The binder covers a patch of small ribosomal subunit protein uS5c where a group of strands meets a helix, with nonpolar side chains bordered by lysines and glutamates.

Target sequence: MRPRKEFSTDLVFEIIKIKKVTKVVKGGRRYRFSVIVVGGDKKGRVGYGTGKAFEVPDAIKKAKKEVLKNMIRVPLTKETQTIAHEIIGHKGASQVLLKPATEGTGIVAGGSIRIFLELGGVRNIYSKSFGARSELNMILATIDGIKNLRTKQQISKSRDKKVAEIMFN

Starting 70-residue minibinder: MRRAIEAAIKMLSEVKRKADGDDRSVIELLKAFLEYLPGDDHGDDDFDKEDYRFIVENIRRFIEEFESRQ

This is the structural model for those sequences.
Amino acid sequence: MRPRKEFSTDLVFEIIKIKKVTKVVKGGRRYRFSVIVVGGDKKGRVGYGTGKAFEVPDAIKKAKKEVLKNMIRVPLTKETQTIAHEIIGHKGASQVLLKPATEGTGIVAGGSIRIFLELGGVRNIYSKSFGARSELNMILATIDGIKNLRTKQQISKSRDKKVAEIMFN
Amino acid sequence: MRRAIEAAIKMLSEVKRKADGDDRSVIELLKAFLEYLPGDDHGDDDFDKEDYRFIVENIRRFIEEFESRQ
């Protein structure tokens, strides 16, 4: 039997940030690195992960494992590969606006949010961050927004069914 | 320092060809990280020259360990 396609799916990974977590001890330096990684299949699945280690390669390995645990699905519209409706995601003091965009717009977003959306398979979207702008919290706010997008089912109940059929795969 | 970074990037490119799966993605991420370091070293990151030297040494050790497993 062939493996399931999820197991054979190629994920693309990107480093969002590497920062030093340093303890200055008795005339020496202890290097611990904290890494934020995002990974996605560019087809609607994307996740983030963090890792800490004394060496950068080890921190990256840990972060990659966490990505796999934190995968979410972006509900992409069929025609334009965007989201169904405007939403604001929240994490702590960070807020991220996600707004649908038409074909040809591309991803209009700042650094870490742009990478996350791109790896999630979004092709057209407008995004803007507000408040505290730590890279991790901006990603978490983006995830919050994506998780709160209304489903095709919810849209059908409250809106025109034809619009819902056009907007969802 | 630039020479050491460039050498490490070159070594990562060489071993990437031999790598698969999980190792390949780690190598790609390390290479991307090094390629941004010299261009983005304008005073906003937390790494001093000694930190960069340590990171390059970490990557060299990673490469050596990877090659020993081949």

The binder meets this surface with its second and third helices and the loop between them. All structures, and all verdicts on binding, are computed rather than measured. Each step mutates the incumbent, the best binder so far, and is compared with it.

## Step 1

Q: Might the S25L/L29Q/L30D/F47Y variant be expected to bind more poorly?

A: Yes, far poorer binding is expected, and no reliable complex emerges. In the starting binder, Leu29 and Leu30 together cover the target's Phe13, Ile15, Pro57 and Ile60. Polar replacements probably suit that greasy surface badly, and Leu25 cannot keep serine's hydrogen bond to target Lys64.

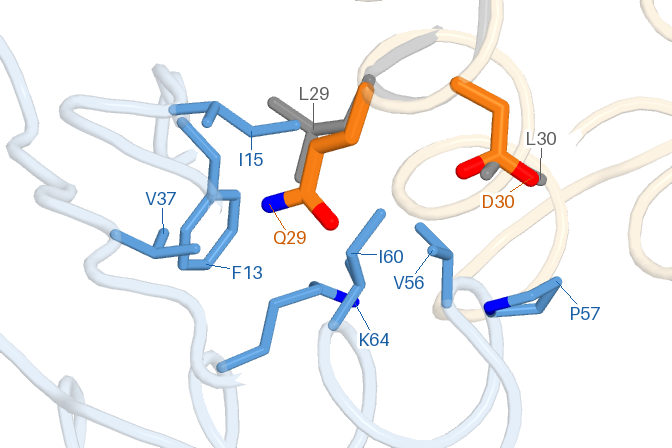
L29Q and L30D overlaid on the earlier pose near target Phe13, Ile15 and Ile60, with old side chains gray, new ones orange and target residues blue. In every panel, a dashed line is a polar contact in that particular model; the text goes by what most predictions agree on, which may be fewer bonds.

## Step 2

Q: Say we introduce F33L, F47M, E50S and N58P. Gain, loss or no real change?

A: A predicted loss. Proline removes binder Asn58's hydrogen bond to the target's Val56 backbone and may strain helix 3. Met47 lacks phenylalanine's contact with target Ile18. Leu33 reaches more target residues, apparently without compensating.

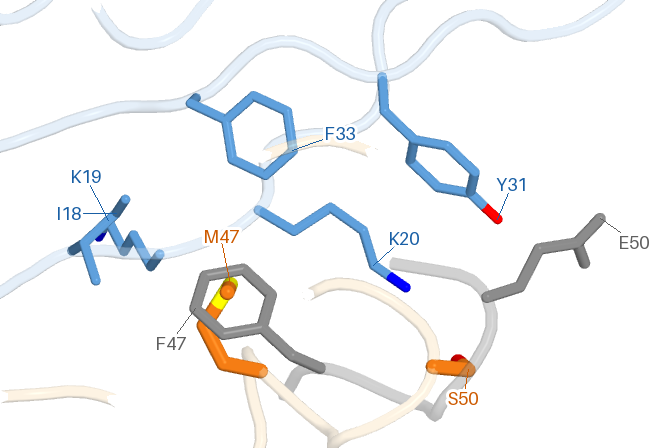
F47M and E50S, with target Ile18, Lys19 and Lys20.

## Step 3

Q: Does L29M/F62Y/E64A improve predicted binding?

A: Yes, and this variant becomes the incumbent. Binder Met29 keeps the target's Phe13, Ile15 and Ile60, trading Glu14 and Lys64 for Val37. Its flexible chain may fit the nonpolar surface better. Tyr62 retains the contacts with target Pro57 and Lys61, and position 64 makes no steady contact. No mutation can be credited alone.

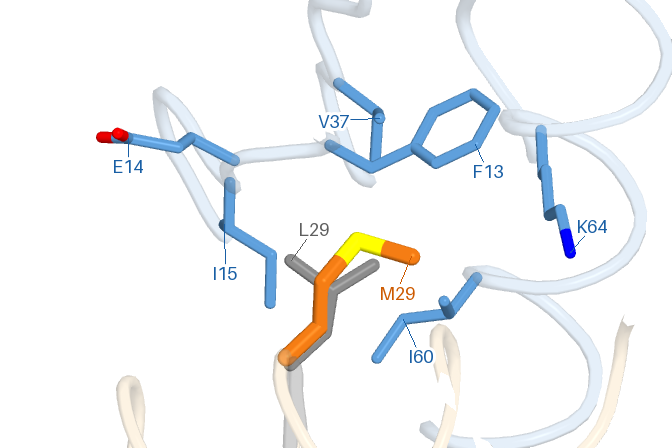
L29M among target Phe13, Ile15, Val37 and Ile60.

## Step 4

Q: Is D22S/D44E/F54T/I55V worse at binding than the incumbent?

A: Yes, much worse in the model, with no dependable placement. Serine cannot form binder Asp22's salt bridge to target Lys64. Thr54 and Val55 shrink the helix 3 side chains that rested on the target's Phe33, plausibly loosening the fit.

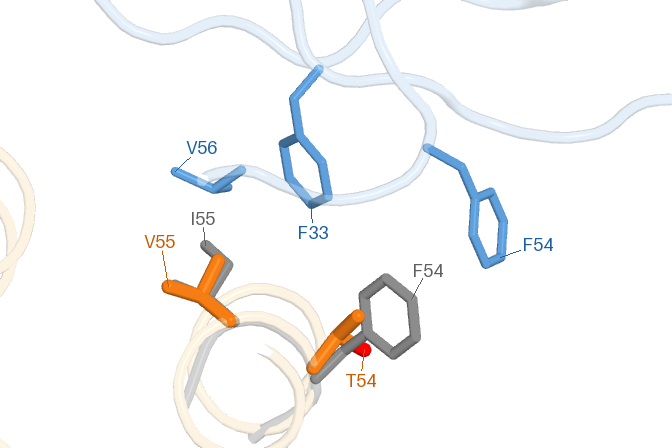
I55V and F54T overlaid on the earlier pose, by target Phe33, Phe54 and Val56.

## Step 5

Q: Is the D22H/R61L/Y62I variant worth pursuing?

A: No, it should bind far worse. The binder shifts and loses the salt bridges from its Asp22 to target Lys64 and from its Arg61 to target Glu55. Ile62 keeps target Pro57 but loses Lys61. Giving up both charge pairs is a likely cost.

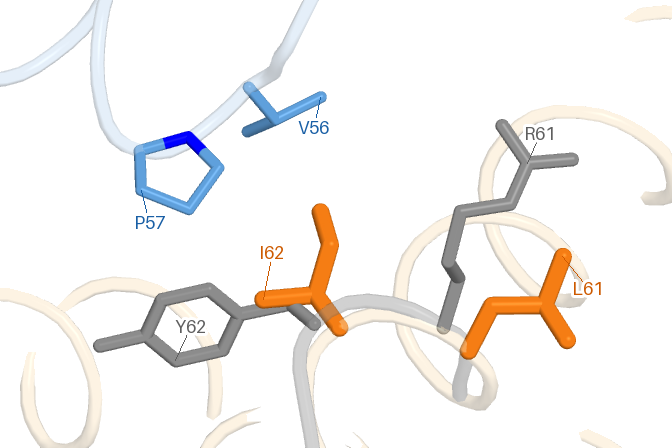
Y62I and R61L near target Val56 and Pro57, with the old binder overlaid on the new pose.

## Step 6

Q: D22E, L30F, D46Y and F54Y: good idea or bad idea?

A: Bad idea; predicted binding drops sharply, and the binder's position becomes uncertain. All four side chains grow. Binder Leu30 sat against target Pro57 and Ile60, where a rigid ring may not fit.

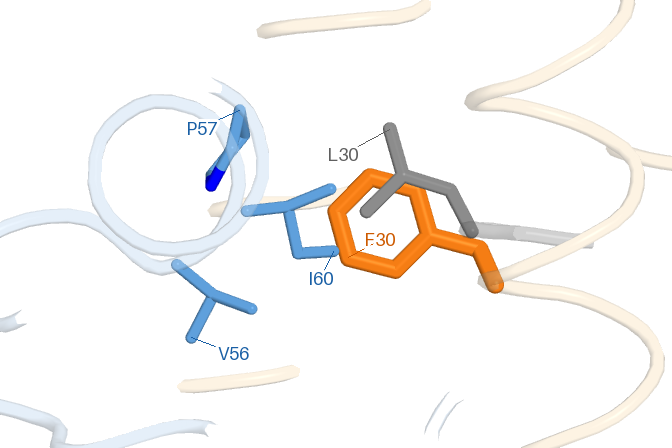
L30F beside target Val56, Pro57 and Ile60.

## Step 7

Q: Might D22E/F33L/F47Y/D51E be expected to bind more poorly?

A: Yes, weaker binding is expected. Binder Glu22 still pairs with target Lys64, and Glu51 exchanges a salt bridge to target Lys20 for a hydrogen bond to its backbone. But the binder shifts, Tyr47 leaves the target's Ile18–Lys20 stretch, and binder Leu30 and Ile55 lose target Pro57 and Val56 respectively. The lost packing may outweigh the new contacts.

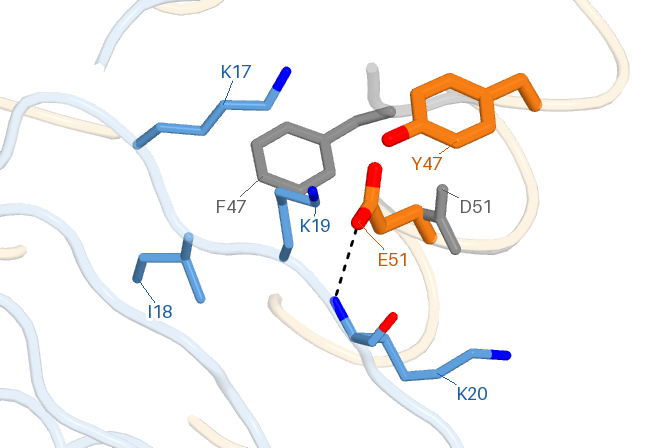
D51E and F47Y near target Lys17 through Lys20, with the old binder overlaid on the new pose.

## Step 8

Q: Say we make M29W, F33S and I55K. Gain, loss or no real change?

A: A large predicted loss, without a trustworthy pose. Tryptophan may crowd the space Met29 filled, serine offers little to target Ile18, and lysine puts a charge where Ile55 met the target's nonpolar Phe33 and Val56.

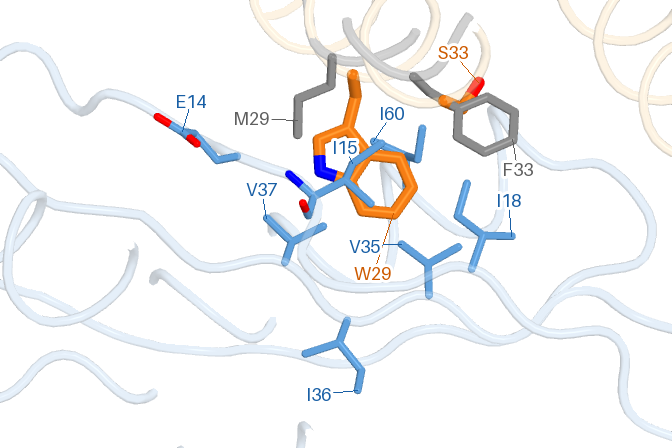
M29W and F33S overlaid on the earlier pose, near target Ile15, Ile18, Val37 and Ile60.

## Step 9

Q: Does L30I/N58R/R61E/Y62F improve predicted binding?

A: No, it makes it worse. Binder Arg58 takes over the salt bridge to target Glu55 that position 61 gives up. However, the binder moves, its Ile30 misses target Pro57, and its Phe47 leaves the Ile18–Lys20 stretch. Relocating the positive charge seems insufficient to offset the other changes.

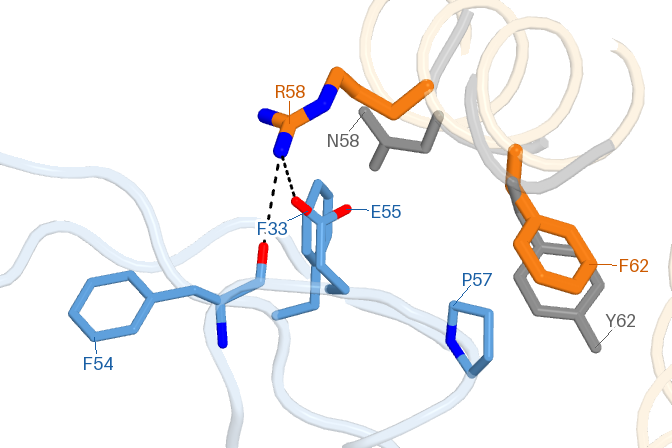
N58R and Y62F near target Phe33, Glu55 and Pro57, with the old binder overlaid on the new pose.

## Step 10

Q: Is V26I/H42E/D45R/N58S worse at binding than the incumbent?

A: No, it is predicted to be better, and all four mutations carry forward. The larger Ile26 keeps target Ile60 and adds Lys61, a possible source of the gain. Ser58 stays against target Glu55 and Pro57, though without asparagine's hydrogen bond. Neither loop mutation contacts the target steadily.

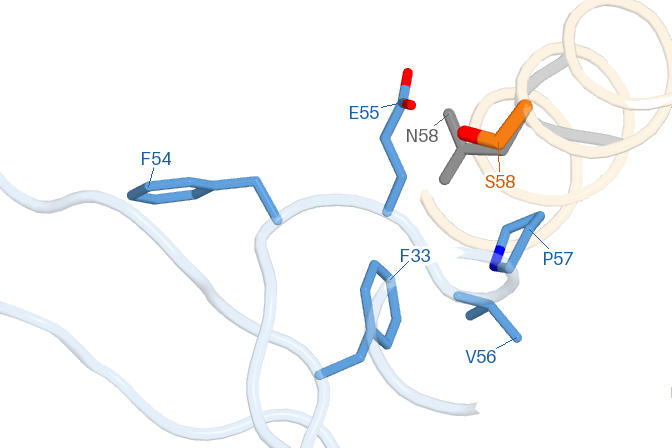
N58S beside target Glu55, Val56 and Pro57.

## Step 11

Q: Is the S25I/F33M/F47E variant worth pursuing?

A: Not for binding, which is modelled as about unchanged, so the incumbent stays. Ile25 loses serine's hydrogen bond to target Lys64, and Glu47 makes no steady contact. In the shifted pose, Met33 adds target Ile15, and binder Asp51 bonds to the target's Lys20 backbone. The ring at binder position 47 thus appears dispensable here.

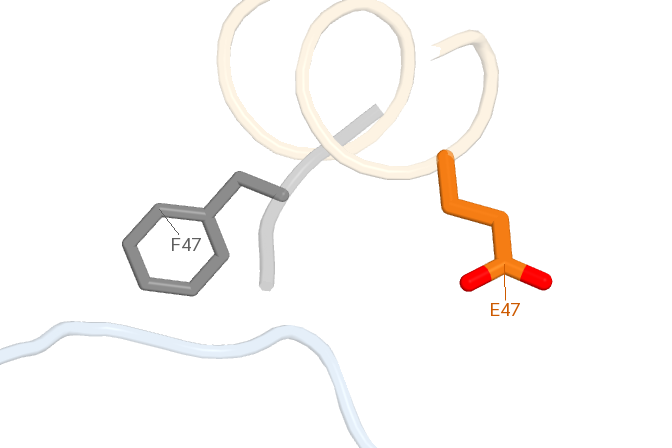
F47E, with the old binder overlaid on the new pose and no target residue near enough to draw.

## Step 12

Q: L30F, F33A and I55T: good idea or bad idea?

A: Bad idea; computed binding falls steeply, and no convincing complex forms. As in step 6, phenylalanine may crowd target Pro57 and Ile60. Ala33 and Thr55 also remove nonpolar bulk that covered the target's Ile18, Phe33 and Val56.

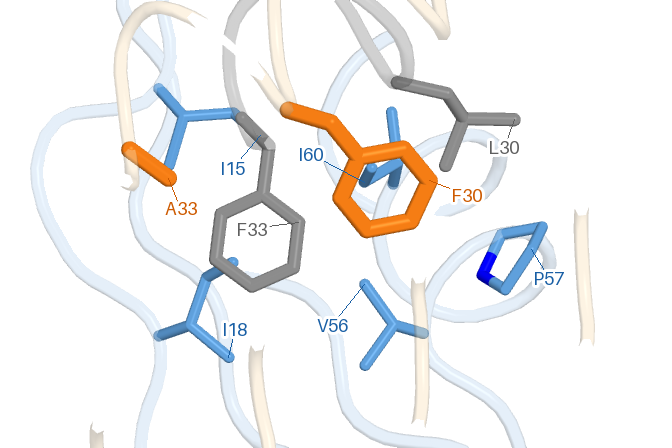
L30F and F33A near target Ile15, Ile18, Pro57 and Ile60.

## Step 13

Q: Might I26V/F33M/I59V/R61E be expected to bind more poorly?

A: Yes, poorer binding is expected. Binder Glu61 sits near target Glu55, turning a salt bridge into likely repulsion, and Val26 only grazes the target helix. Met33, tolerated in step 11, still meets target Ile18, while position 59 stays marginal.

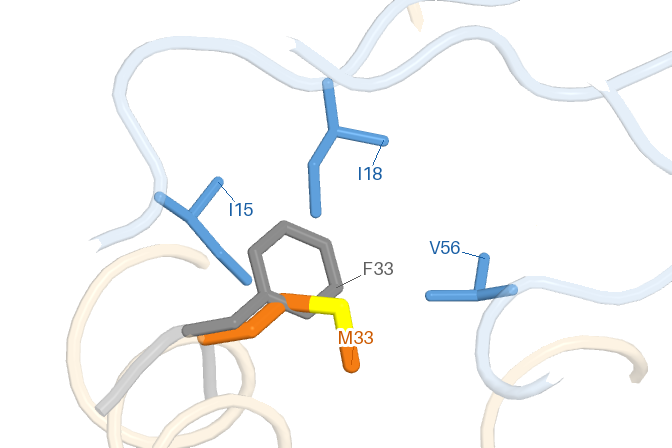
F33M with target Ile15, Ile18 and Val56.

## Step 14

Q: Say we introduce F33W, F47Y, I55V and R61M. Gain, loss or no real change?

A: A predicted loss. Trp33 covers target Ile15 and Ile18, and Val55 finds the strands, but Tyr47 and Met61 make no steady contact. The displaced binder lacks its salt bridges to target Glu55 and Lys64, which may explain the decline.

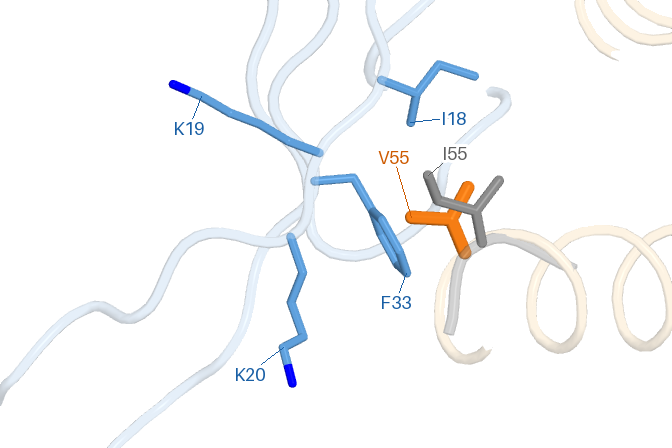
I55V near target Ile18, Lys19 and Phe33, with the old binder overlaid on the new pose.

## Step 15

Q: Does S25T/M29Q/L30F/F33W improve predicted binding?

A: No, it makes it far worse. The binder docks differently: its position 29 abandons the target's Phe13, Ile15, Val37 and Ile60 for Phe33 and Val56, and Trp33 lands on target Pro57. A polar residue and two bulkier rings probably spoil helix 2's original fit.

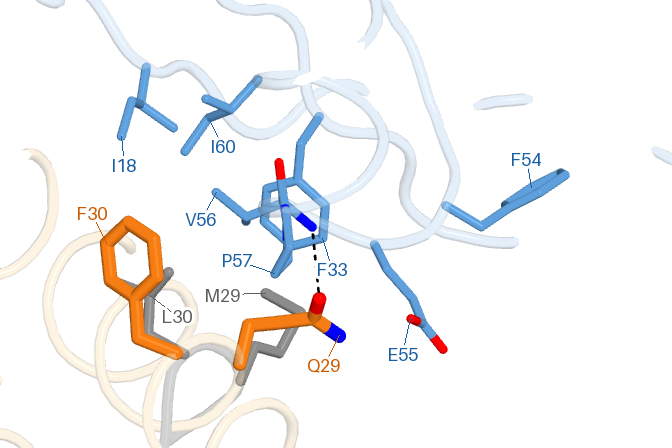
M29Q and L30F near target Ile18, Phe33, Val56 and Ile60, with the old binder overlaid on the new pose.

## Step 16

Q: Is E6L/G21P/F47I/D51E worse at binding than the incumbent?

A: No, their predictions are comparable, and the incumbent stays. Binder Leu6, Pro21 and Ile47 make no steady contact, and the shifted Asp22 releases target Lys64. Glu51 lies along target Lys19 and Lys20 and bonds to the latter's backbone, perhaps balancing those losses.

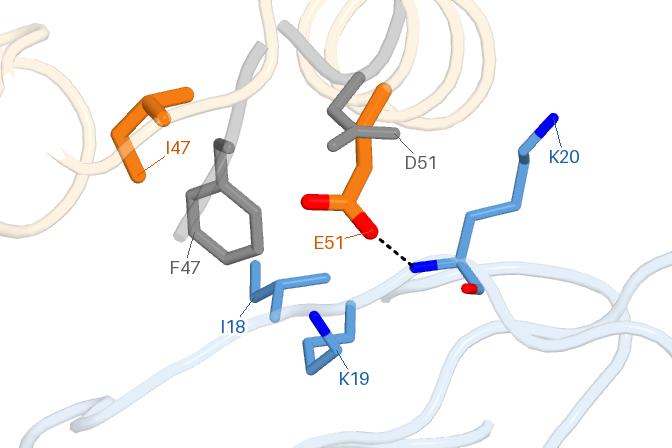
D51E and F47I near target Ile18, Lys19 and Lys20, with the old binder overlaid on the new pose.

## Step 17

Q: Is the F33Y/G43F/D51E/F54A variant worth pursuing?

A: Yes, it should bind better, and it replaces the incumbent. In a shifted pose, binder Tyr33 covers target Ile15, Lys17 and Ile18 and hydrogen bonds to the Ile18 backbone. Glu51 bonds to the target's Lys20 backbone, Phe43 reaches target Gly111, and Ala54 fits against the target's Tyr31 and Phe33. Gripping the strand backbone twice may help, but Glu51 also appeared in worse and unchanged variants, and no mutation is isolated.

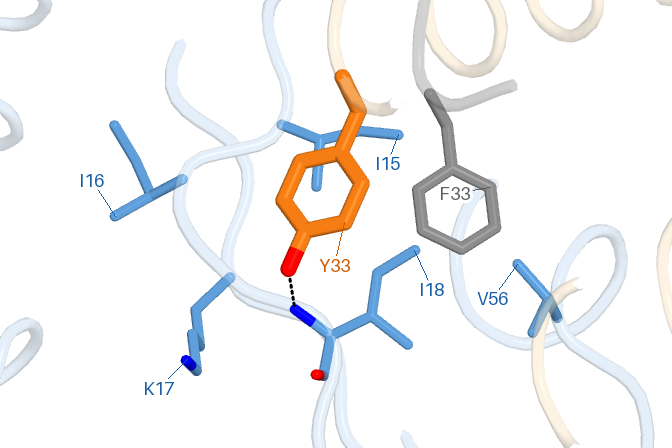
F33Y alongside target Ile15, Lys17 and Ile18.

## What the target wants

The best design combines the mutations of steps 3, 10 and 17 and is predicted to bind far better than the start, with a confidently modelled interface.

Final sequence: MRRAIEAAIKMLSEVKRKADGDDRSIIEMLKAYLEYLPGDDEFDRDFDKEEYRAIVESIRRYIAEFESRQ

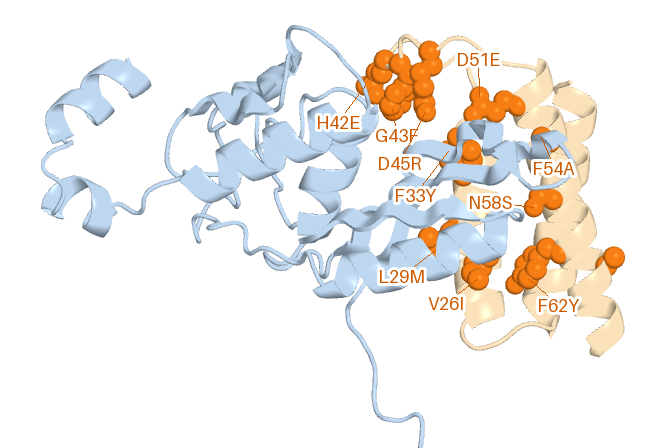
The final complex, with the target pale blue, the binder pale orange and side chains that differ from the start as orange spheres.

The predictions favor medium-sized nonpolar side chains at the center. Binder Ile26, Met29 and Leu30 surround target Ile60, with Met29 extending to Phe13, Ile15 and Val37, while binder Ile55 covers the target's Ile18 and Phe33.

Around this core, they favor polar groups with specific partners: binder Tyr33 and Glu51 for the backbone of target Ile18 and Lys20, Ser25 for target Lys64, Ser58 for target Glu55 and Val56, and Arg61 for a salt bridge to Glu55. Binder Tyr62 rests on target Pro57. Position 54 can be small, and position 47 tolerates losing its ring.

They disfavor polar or bulky aromatic residues at binder positions 29 and 30, very small ones at 33, smaller or charged ones at 55, proline at 58 and loss of the positive charge at 61. Because mutations always come in groups, these preferences are inferences from combinations.